Mutating a minibinder against a MoaD-related protein

The target was the molybdopterin cofactor biosynthesis MoaD-related C-terminal domain-containing protein from Chloroflexota.

Target sequence: MDADRTSVRLSLRGIGAWLVTAYLTELGGQEMEPGLVVGDGWQARVAAGEPVNIGAIRLGVTGVEFSGPAAAIAAARAAFEKKALRAGG

Starting binder sequence: SGPEVFEFGKEQQERVAKVMAKLEKLHPKLSDDELARIAIRELADLLSESVRERFLKAAREAMEKGKTLNLEEDEKGRQEAYFTPKGEQQ

The two are predicted to dock like this:
């Protein structure tokens, strides 16, 4: 239903846009243009975010914005996080 | 020219990500100096033997001068490490 459409943003520290895009395409997404991956019922915008400092270390950040029906986003996000192994971080 | 850049191979990108996640977990518990030493050691293990010694030399000099360790993605998707004066970025 259209009322269920939403977007969810993630910030990924230490994982580059290239690796993020690779994971999204493994989930069945297709990169339609640089930084835009479209899957079944969802799309993801991938872009560099603002770097962050942790002490004397400055990390690049990758932003991912999922858009689409809430259920499709929840499924895509769960599968993506499994590939990215974020629980290990 | 700019600072020496140390590239990690495409096959190492997940390992680099895991090092950074570990550093984020340890950061609240460690001094900046302790955190930097762990980062340098773990990243050095991911570099080829021929590059590792140059990285460690640059890292020791950077610690003496209080430089920032940067980890950023290049245009080809490879993570790169380099050291810049405190408060500077590329």

All structures and binding effects described here were predicted by computation, and none was measured.

The first design mutated the starting binder with Lys10Glu, Ala21Ile and Glu73Arg. In helix 1, Lys10 had rested against target Trp18 and Ala21 had no steady partner; Glu73, in strand 2, had touched target Gly16 and Ala17 and hydrogen-bonded to the backbone of target Ala17 and Trp18. Predicted binding was far weaker, leaving the starting binder as the incumbent. No reliable pose emerged, but arginine would plausibly suit backbone NH groups much less well than a carboxylate.

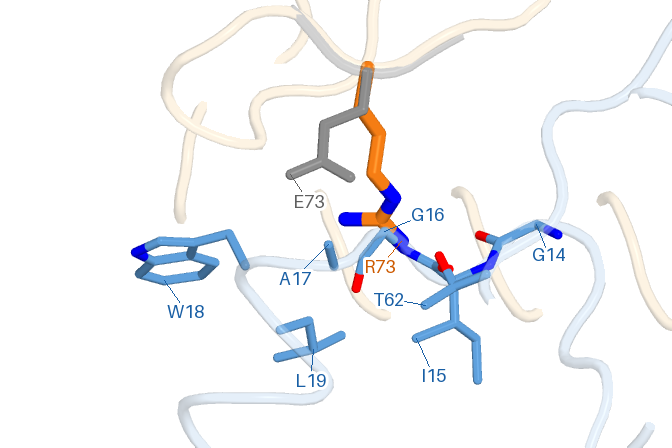
Glu73Arg overlaid on the earlier pose near target Gly16, Ala17 and Trp18, with the old side chain gray, the new one orange and target residues blue. Dashes in these pictures mark polar contacts in a single prediction; the text counts only contacts that most of the models share.

Next came Leu71Phe, Glu73Met and Lys76Gly. Leu71, near Glu73 in strand 2, had paired its backbone with target Arg58 and Gly60 and packed against target Leu59, while the binder's loop residue Lys76 had grazed target Trp18. The calculation strongly disfavored the design and could not place it confidently. Losing the carboxylate or crowding the paired strands with a ring could have been responsible.

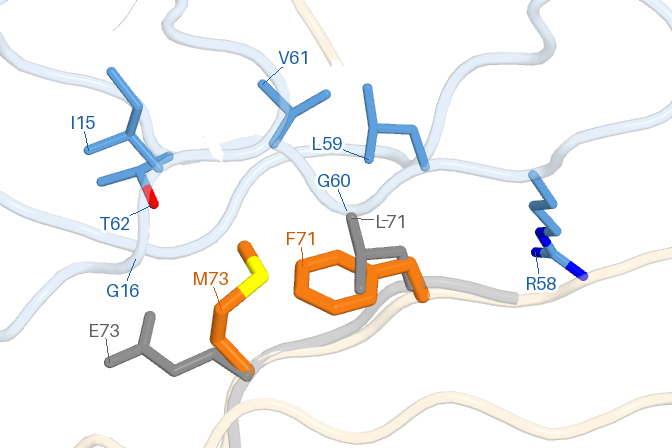
Glu73Met and Leu71Phe with target Gly16, Arg58, Leu59 and Gly60.

Lys25Thr and Leu71Ile changed that same leucine and a helix 1 lysine that had hydrogen-bonded to the backbone of target Gly89. The predicted effect was positive, and this design became the incumbent. Thr25 made no steady contact and Ile71 kept the leucine's partners, so the contacts did not explain the gain. Isoleucine's preference for strands may have helped.

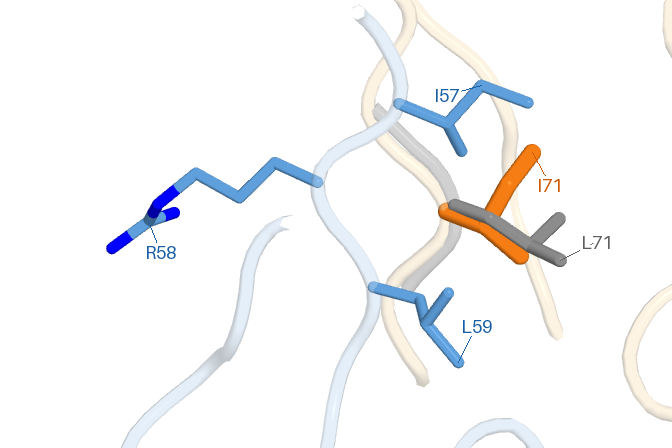
Leu71Ile beside target Ile57, Arg58 and Leu59.

The fourth design combined Met20Ala, Thr68Val and Gln79Met. Met20 in helix 1 had packed against target Gly14 and Leu59; Thr68 in strand 2 had brushed target Asn53, Ala56 and Arg58, and Gln79 in strand 3 the target's Gly14–Gly16 loop. Predicted binding was stronger, and all three were carried forward. Ala20 kept both partners, Met79 settled against target Gly14 and Gly16, and binder Leu23 reached target Ile57. Together they may have allowed a closer nonpolar fit.

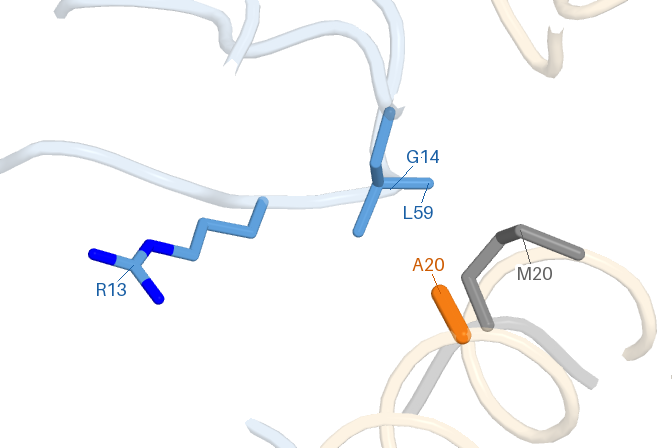
Met20Ala facing target Arg13, Gly14 and Leu59.

Lys76Glu and Arg78Lys both altered neighbors of target Trp18, which the loop lysine had skimmed and the strand 3 arginine had lain against. The pair was predicted to diminish binding and was dropped. Neither new residue held a steady contact, perhaps in part because lysine lacks the flat guanidinium group that stacks well on an indole ring.

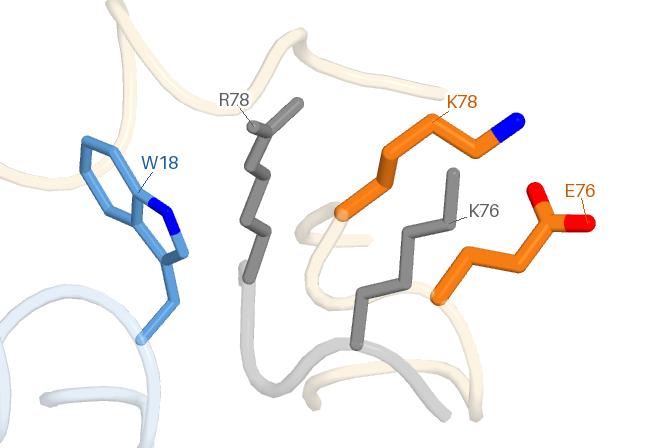
Arg78Lys and Lys76Glu around target Trp18.

Lys18Ala and Glu24Ser, both in helix 1, were then combined with Arg78Lys. Lys18 had lightly touched target Arg86 and Gly89; Glu24 had packed against target Arg13 and Ile54, forming a salt bridge with the former. The predicted effect was negative, and the incumbent stayed. Ala18 gained a backbone hydrogen bond to target Ala87, but Ser24 made only glancing contacts, Lys78 again missed target Trp18, and binder Leu35 left target Ile54 and Ile57. The lost packing probably outweighed the new bond.

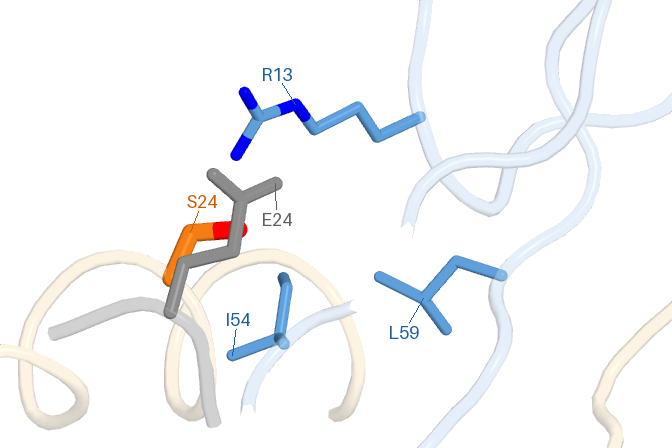
Glu24Ser with target Arg13, Ile54 and Leu59.

The seventh design carried Glu14Met, Leu35Phe and Glu73Lys. Glu14 in helix 1 had packed against target Leu19 and Tyr23, hydrogen-bonding to the tyrosine, and Leu35 in helix 2 against target Ile54 and Ile57. Glu73 had hydrogen-bonded to target Thr62 and the target's Ala17 backbone. Predicted binding was much weaker, and nothing was kept. Without a dependable pose the cause was uncertain, though charge reversal at binder position 73 was again a suspect.

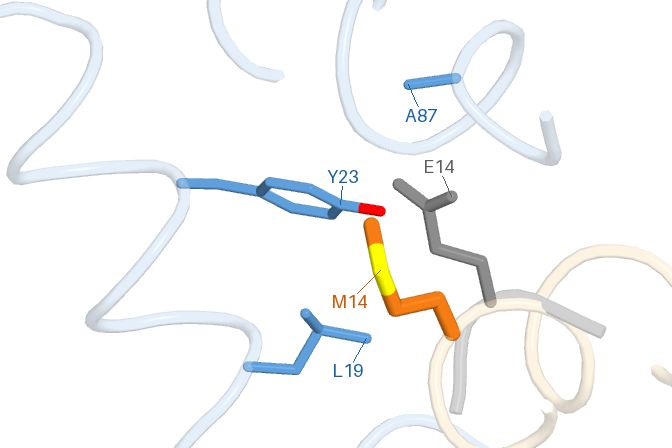
Glu14Met near target Leu19, Tyr23 and Ala87.

Asp32His, Ile71Ala and Gly77Tyr followed. Asp32 in helix 2 had sat against target Gly55 and Ala56, Ile71 by now against target Ile57 and Leu59, and Gly77 in strand 3 had made backbone hydrogen bonds with target Ala17 and Trp18. The calculation heavily disfavored the set, which was discarded. No convincing complex formed; alanine may have left a hydrophobic gap, and tyrosine may not have fitted where glycine had.

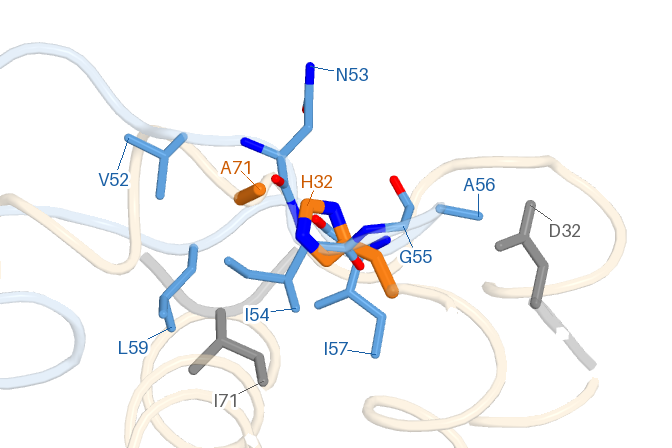
Ile71Ala and Asp32His overlaid on the earlier pose, with target Gly55, Ala56, Ile57 and Leu59.

Ile71Val and Glu73Arg changed only strand 2, where it had met the target's strand and Gly16 loop. The predicted effect was strongly negative, so the incumbent remained. Val71 kept the backbone pairing but lost target Ile57, Arg73 touched target Ala48 with no hydrogen bonds, and binder Leu35 lost both its isoleucine partners. Thinner packing and the missing carboxylate could each have contributed.

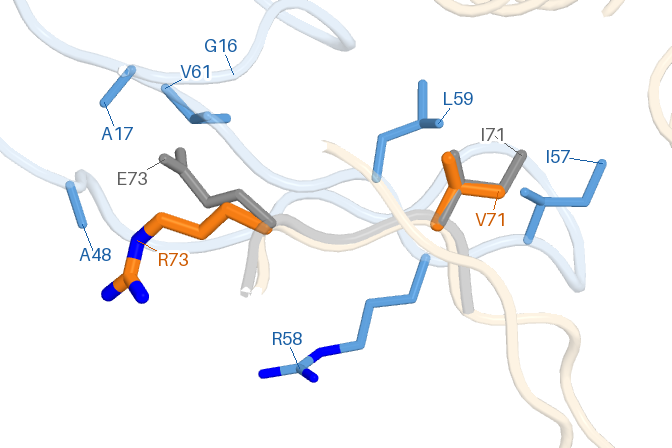
Ile71Val and Glu73Arg with target Ala17, Ala48, Ile57 and Leu59.

The tenth design paired Glu14Gln, at the contact with target Leu19 and Tyr23, with Ala39Arg, at a helix 2 position that had just reached target Ile57. It was predicted to diminish binding greatly and was set aside. Gln14 lost target Tyr23 and Arg39 pressed against target Ile57, while binder Leu35 lost target Ile54 and binder Glu72 its salt bridge to target Arg58. A long, charged side chain may have disturbed this hydrophobic patch.

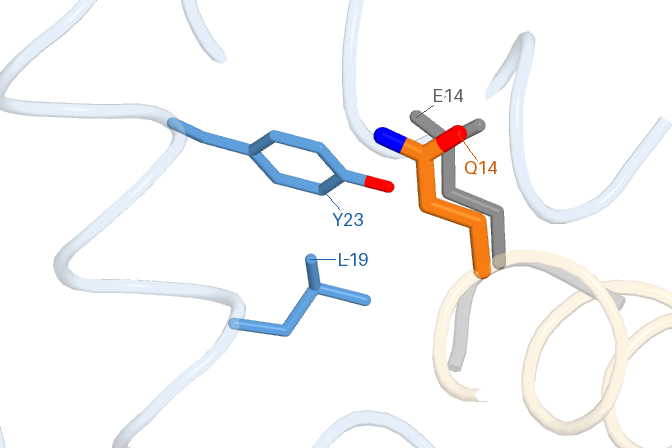
Glu14Gln beside target Leu19 and Tyr23.

Glu14Asp shortened the same glutamate, and Glu72Ala removed a strand 2 side chain that had touched target Pro51 and paired with target Arg58. Predicted binding was essentially unchanged, and the incumbent stood. Both new residues made only faint contacts, and binder Glu73 slipped off target Gly16. The hydrogen bond to target Tyr23 and the salt bridge thus seemed dispensable, making Ala39Arg the likelier culprit in the preceding design.

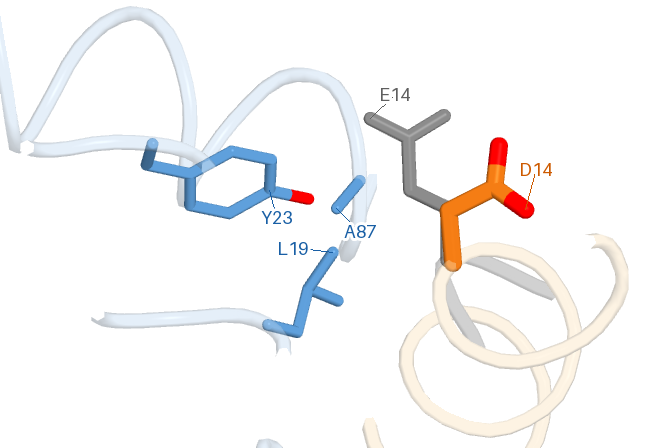
Glu14Asp with target Leu19, Tyr23 and Ala87.

Gln13Ser, Glu24Ile and Thr25Arg all lay in helix 1. Gln13 had leaned on target Trp18, Glu24 had held the salt bridge to target Arg13, and Thr25 had no steady partner. The calculation favored this design, making it the incumbent. Ser13 touched target Trp18 and Leu19, Ile24 packed against target Arg13 and Leu59, and Arg25 hydrogen-bonded to the backbone of target Gly88. These gains apparently outweighed losing the salt bridges from binder positions 24 and 72 and the contact between binder Ala17 and target Ile15.

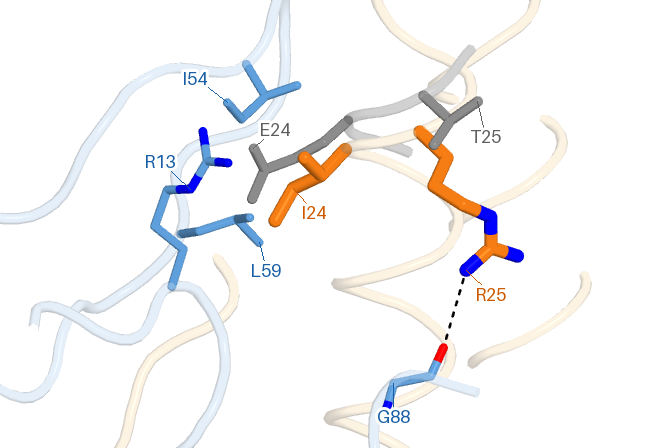
Glu24Ile and Thr25Arg with target Arg13, Ile54, Leu59 and Gly88.

Arg25Ile then replaced that arginine, alongside Glu72Ser at a position now only skirting target Pro51, Arg58 and Gly60. The predicted effect was neutral, and neither was adopted. Ile25 made no steady contact and Ser72 only grazed target Gly60, suggesting that the hydrogen bond to target Gly88 had contributed little.

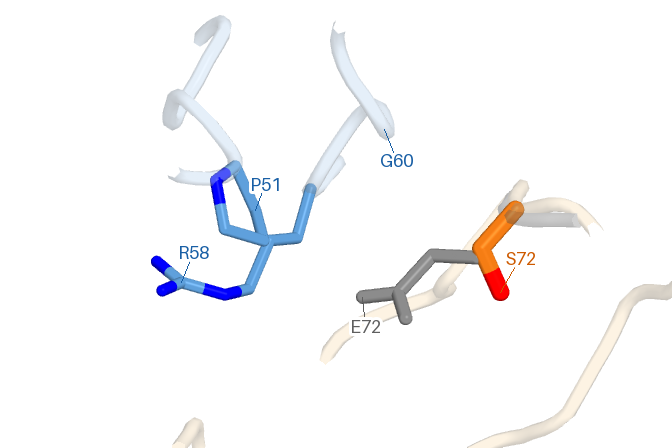
Glu72Ser near target Pro51, Arg58 and Gly60.

Ala20Met and Ile71Leu restored two starting residues, accompanied by Val68Ile. Ala20 had contacted target Gly14 and Leu59, Ile71 target Ile57 and Leu59, and Val68 had brushed target Ala56 through Arg58. Predicted binding was weaker, and the incumbent was retained. Met20 kept the same partners and Ile68 packed against target Ala56, but Leu71 lost target Ile57. That loss was a plausible cause, as was methionine's bulk.

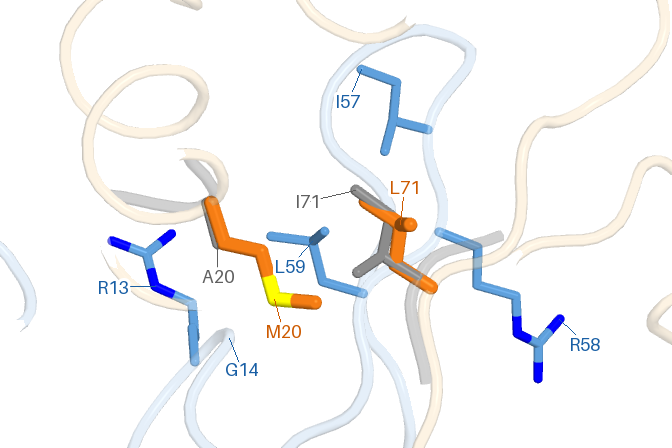
Ile71Leu and Ala20Met with target Gly14, Ile57 and Leu59.

Pro28Gly in helix 1 and the loop mutations Glu75Ala and Glu88Ala changed residues with no steady target contact. The calculation showed no real preference, so the incumbent stayed. The replacements also remained clear of the target, which probably explained the result, although binder Asp32 lost its contact with target Ala56.

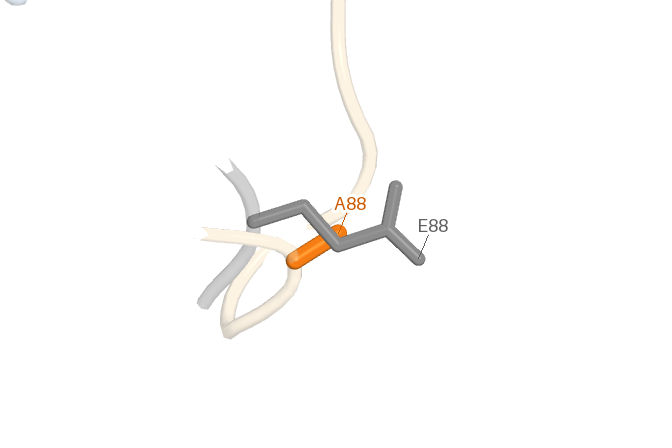
Glu88Ala, with no target residue close enough to draw.

Glu88Ala recurred with His27Ala, at a helix 1 histidine that had rested on target Ile54. Predicted binding hardly moved, and neither was carried forward. Ala27 scarcely reached target Ile54, but binder Ile24 now packed against it, possibly compensating.

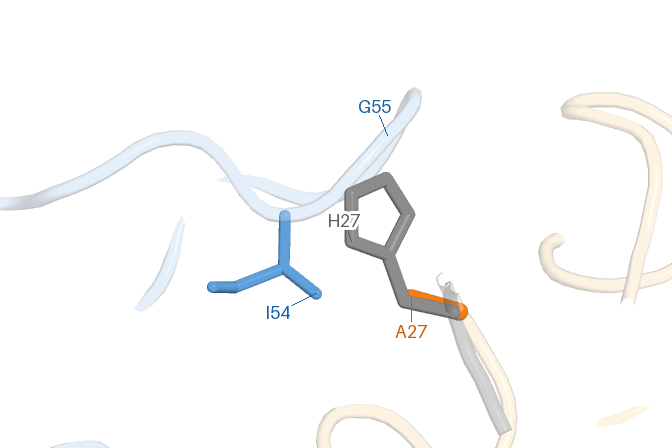
His27Ala beside target Ile54 and Gly55.

Another design combined His27Phe, Asp32Leu and Glu73Ile. The old residues had met, respectively, target Ile54, target Gly55 and Ala56, and the target's Gly16–Trp18 stretch. The predicted effect was sharply negative, and the set was dropped. Phe27 kept target Ile54 and Leu32 target Gly55, while Ile73 packed against target Gly16 and Gly60 through Thr62 without hydrogen bonding. Binder Gly77 bonded to the backbone of target Ala17 and Trp18 and binder Glu72 regained its salt bridge, but binder Leu35 lost target Ile57. The new contacts seemingly could not replace the carboxylate and that packing.

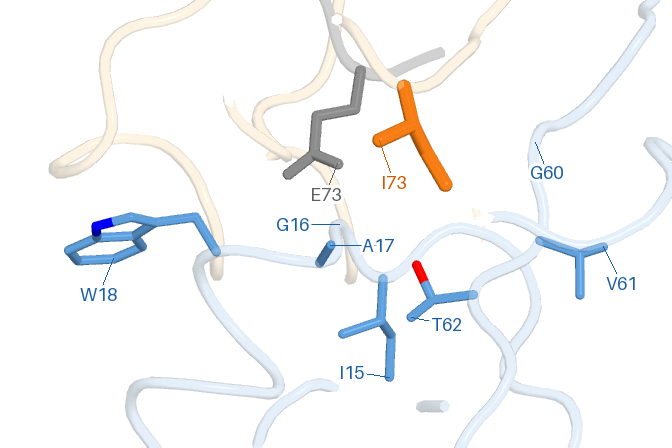
Glu73Ile among target Gly16, Ala17, Trp18, Gly60, Val61 and Thr62.

Ala36Gly in helix 2 and Val68Glu in strand 2 altered light contacts with target Ile57 and, for the valine, target Ala56 and Arg58. Predicted binding stayed about level, leaving the incumbent in place. Gly36 lost contact, while Glu68 hydrogen-bonded to target Asn53 and packed against target Ala56. These peripheral changes may have been small or may have cancelled out.

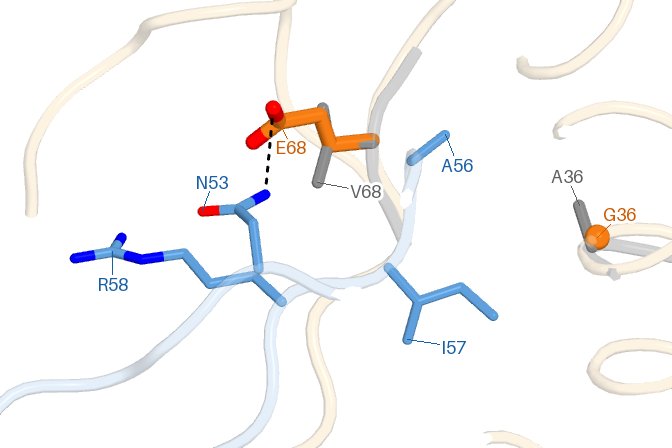
Val68Glu and Ala36Gly with target Asn53, Ala56, Ile57 and Arg58.

Gly9Ser, Lys18Ala and Ala36Leu were made together. Gly9, in a loop, had no steady partner, Lys18 had packed against target Ala87 and bonded to its backbone, and Ala36 had grazed target Ile57. The predicted effect was negligible, and the incumbent held. Ser9 stayed free, Leu36 only brushed target Ala56 and Ile57, and binder Asp32 lost target Ala56. Ala18 kept the backbone hydrogen bond, which presumably did not need a lysine.

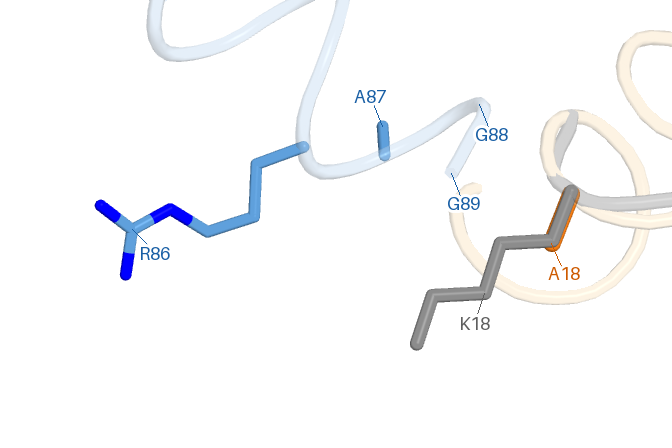
Lys18Ala beside target Arg86, Ala87, Gly88 and Gly89.

The best design overall was the twelfth, carrying Gln13Ser, Met20Ala, Glu24Ile, Lys25Arg, Thr68Val, Leu71Ile and Gln79Met. Its predicted binding was far stronger than the starting binder's, and its interface was modelled with confidence.

Final binder sequence: SGPEVFEFGKEQSERVAKVAAKLIRLHPKLSDDELARIAIRELADLLSESVRERFLKAAREAMEKGKVLNIEEDEKGRMEAYFTPKGEQQ

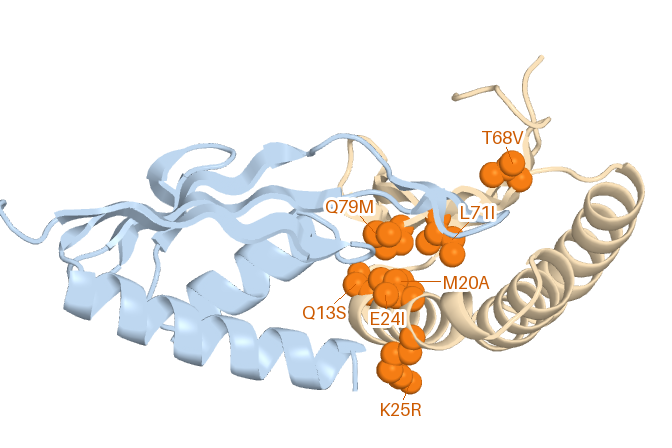
The final complex, with the target pale blue, the binder pale orange and side chains that differ from the start as orange spheres.

Against this target, the predictions favored a binder strand pairing through Leu69 and Ile71 with the backbone of target Ala56, Arg58 and Gly60, surrounded by nonpolar packing. Binder Ala20, Leu23, Ile24, Leu35 and Ile71 covered target Ile54, Ile57 and Leu59, while binder Lys10, Ser13 and Glu14 lined target Trp18, Leu19 and Tyr23. The preferred combination had a small residue at binder position 20, isoleucines at 24 and 71, and glutamate at 73 accepting hydrogen bonds from the backbone of target Ala17 and Trp18. Every design that replaced this glutamate was strongly disfavored, although no mutation was tested alone.

The calculation tolerated changes at binder positions 18, 25, 36, 68 and 72, as well as aspartate at 14 and alanine at 27, and did not require salt bridges to target Arg13 or Arg58. It disfavored designs that shrank binder Ile71, put arginine at 39, exchanged binder Arg78 for lysine beside target Trp18, or pulled binder Leu35 off the target's isoleucines. Above all, the predictions favored keeping the binder's Glu73 and a snug aliphatic surface around the target's strand.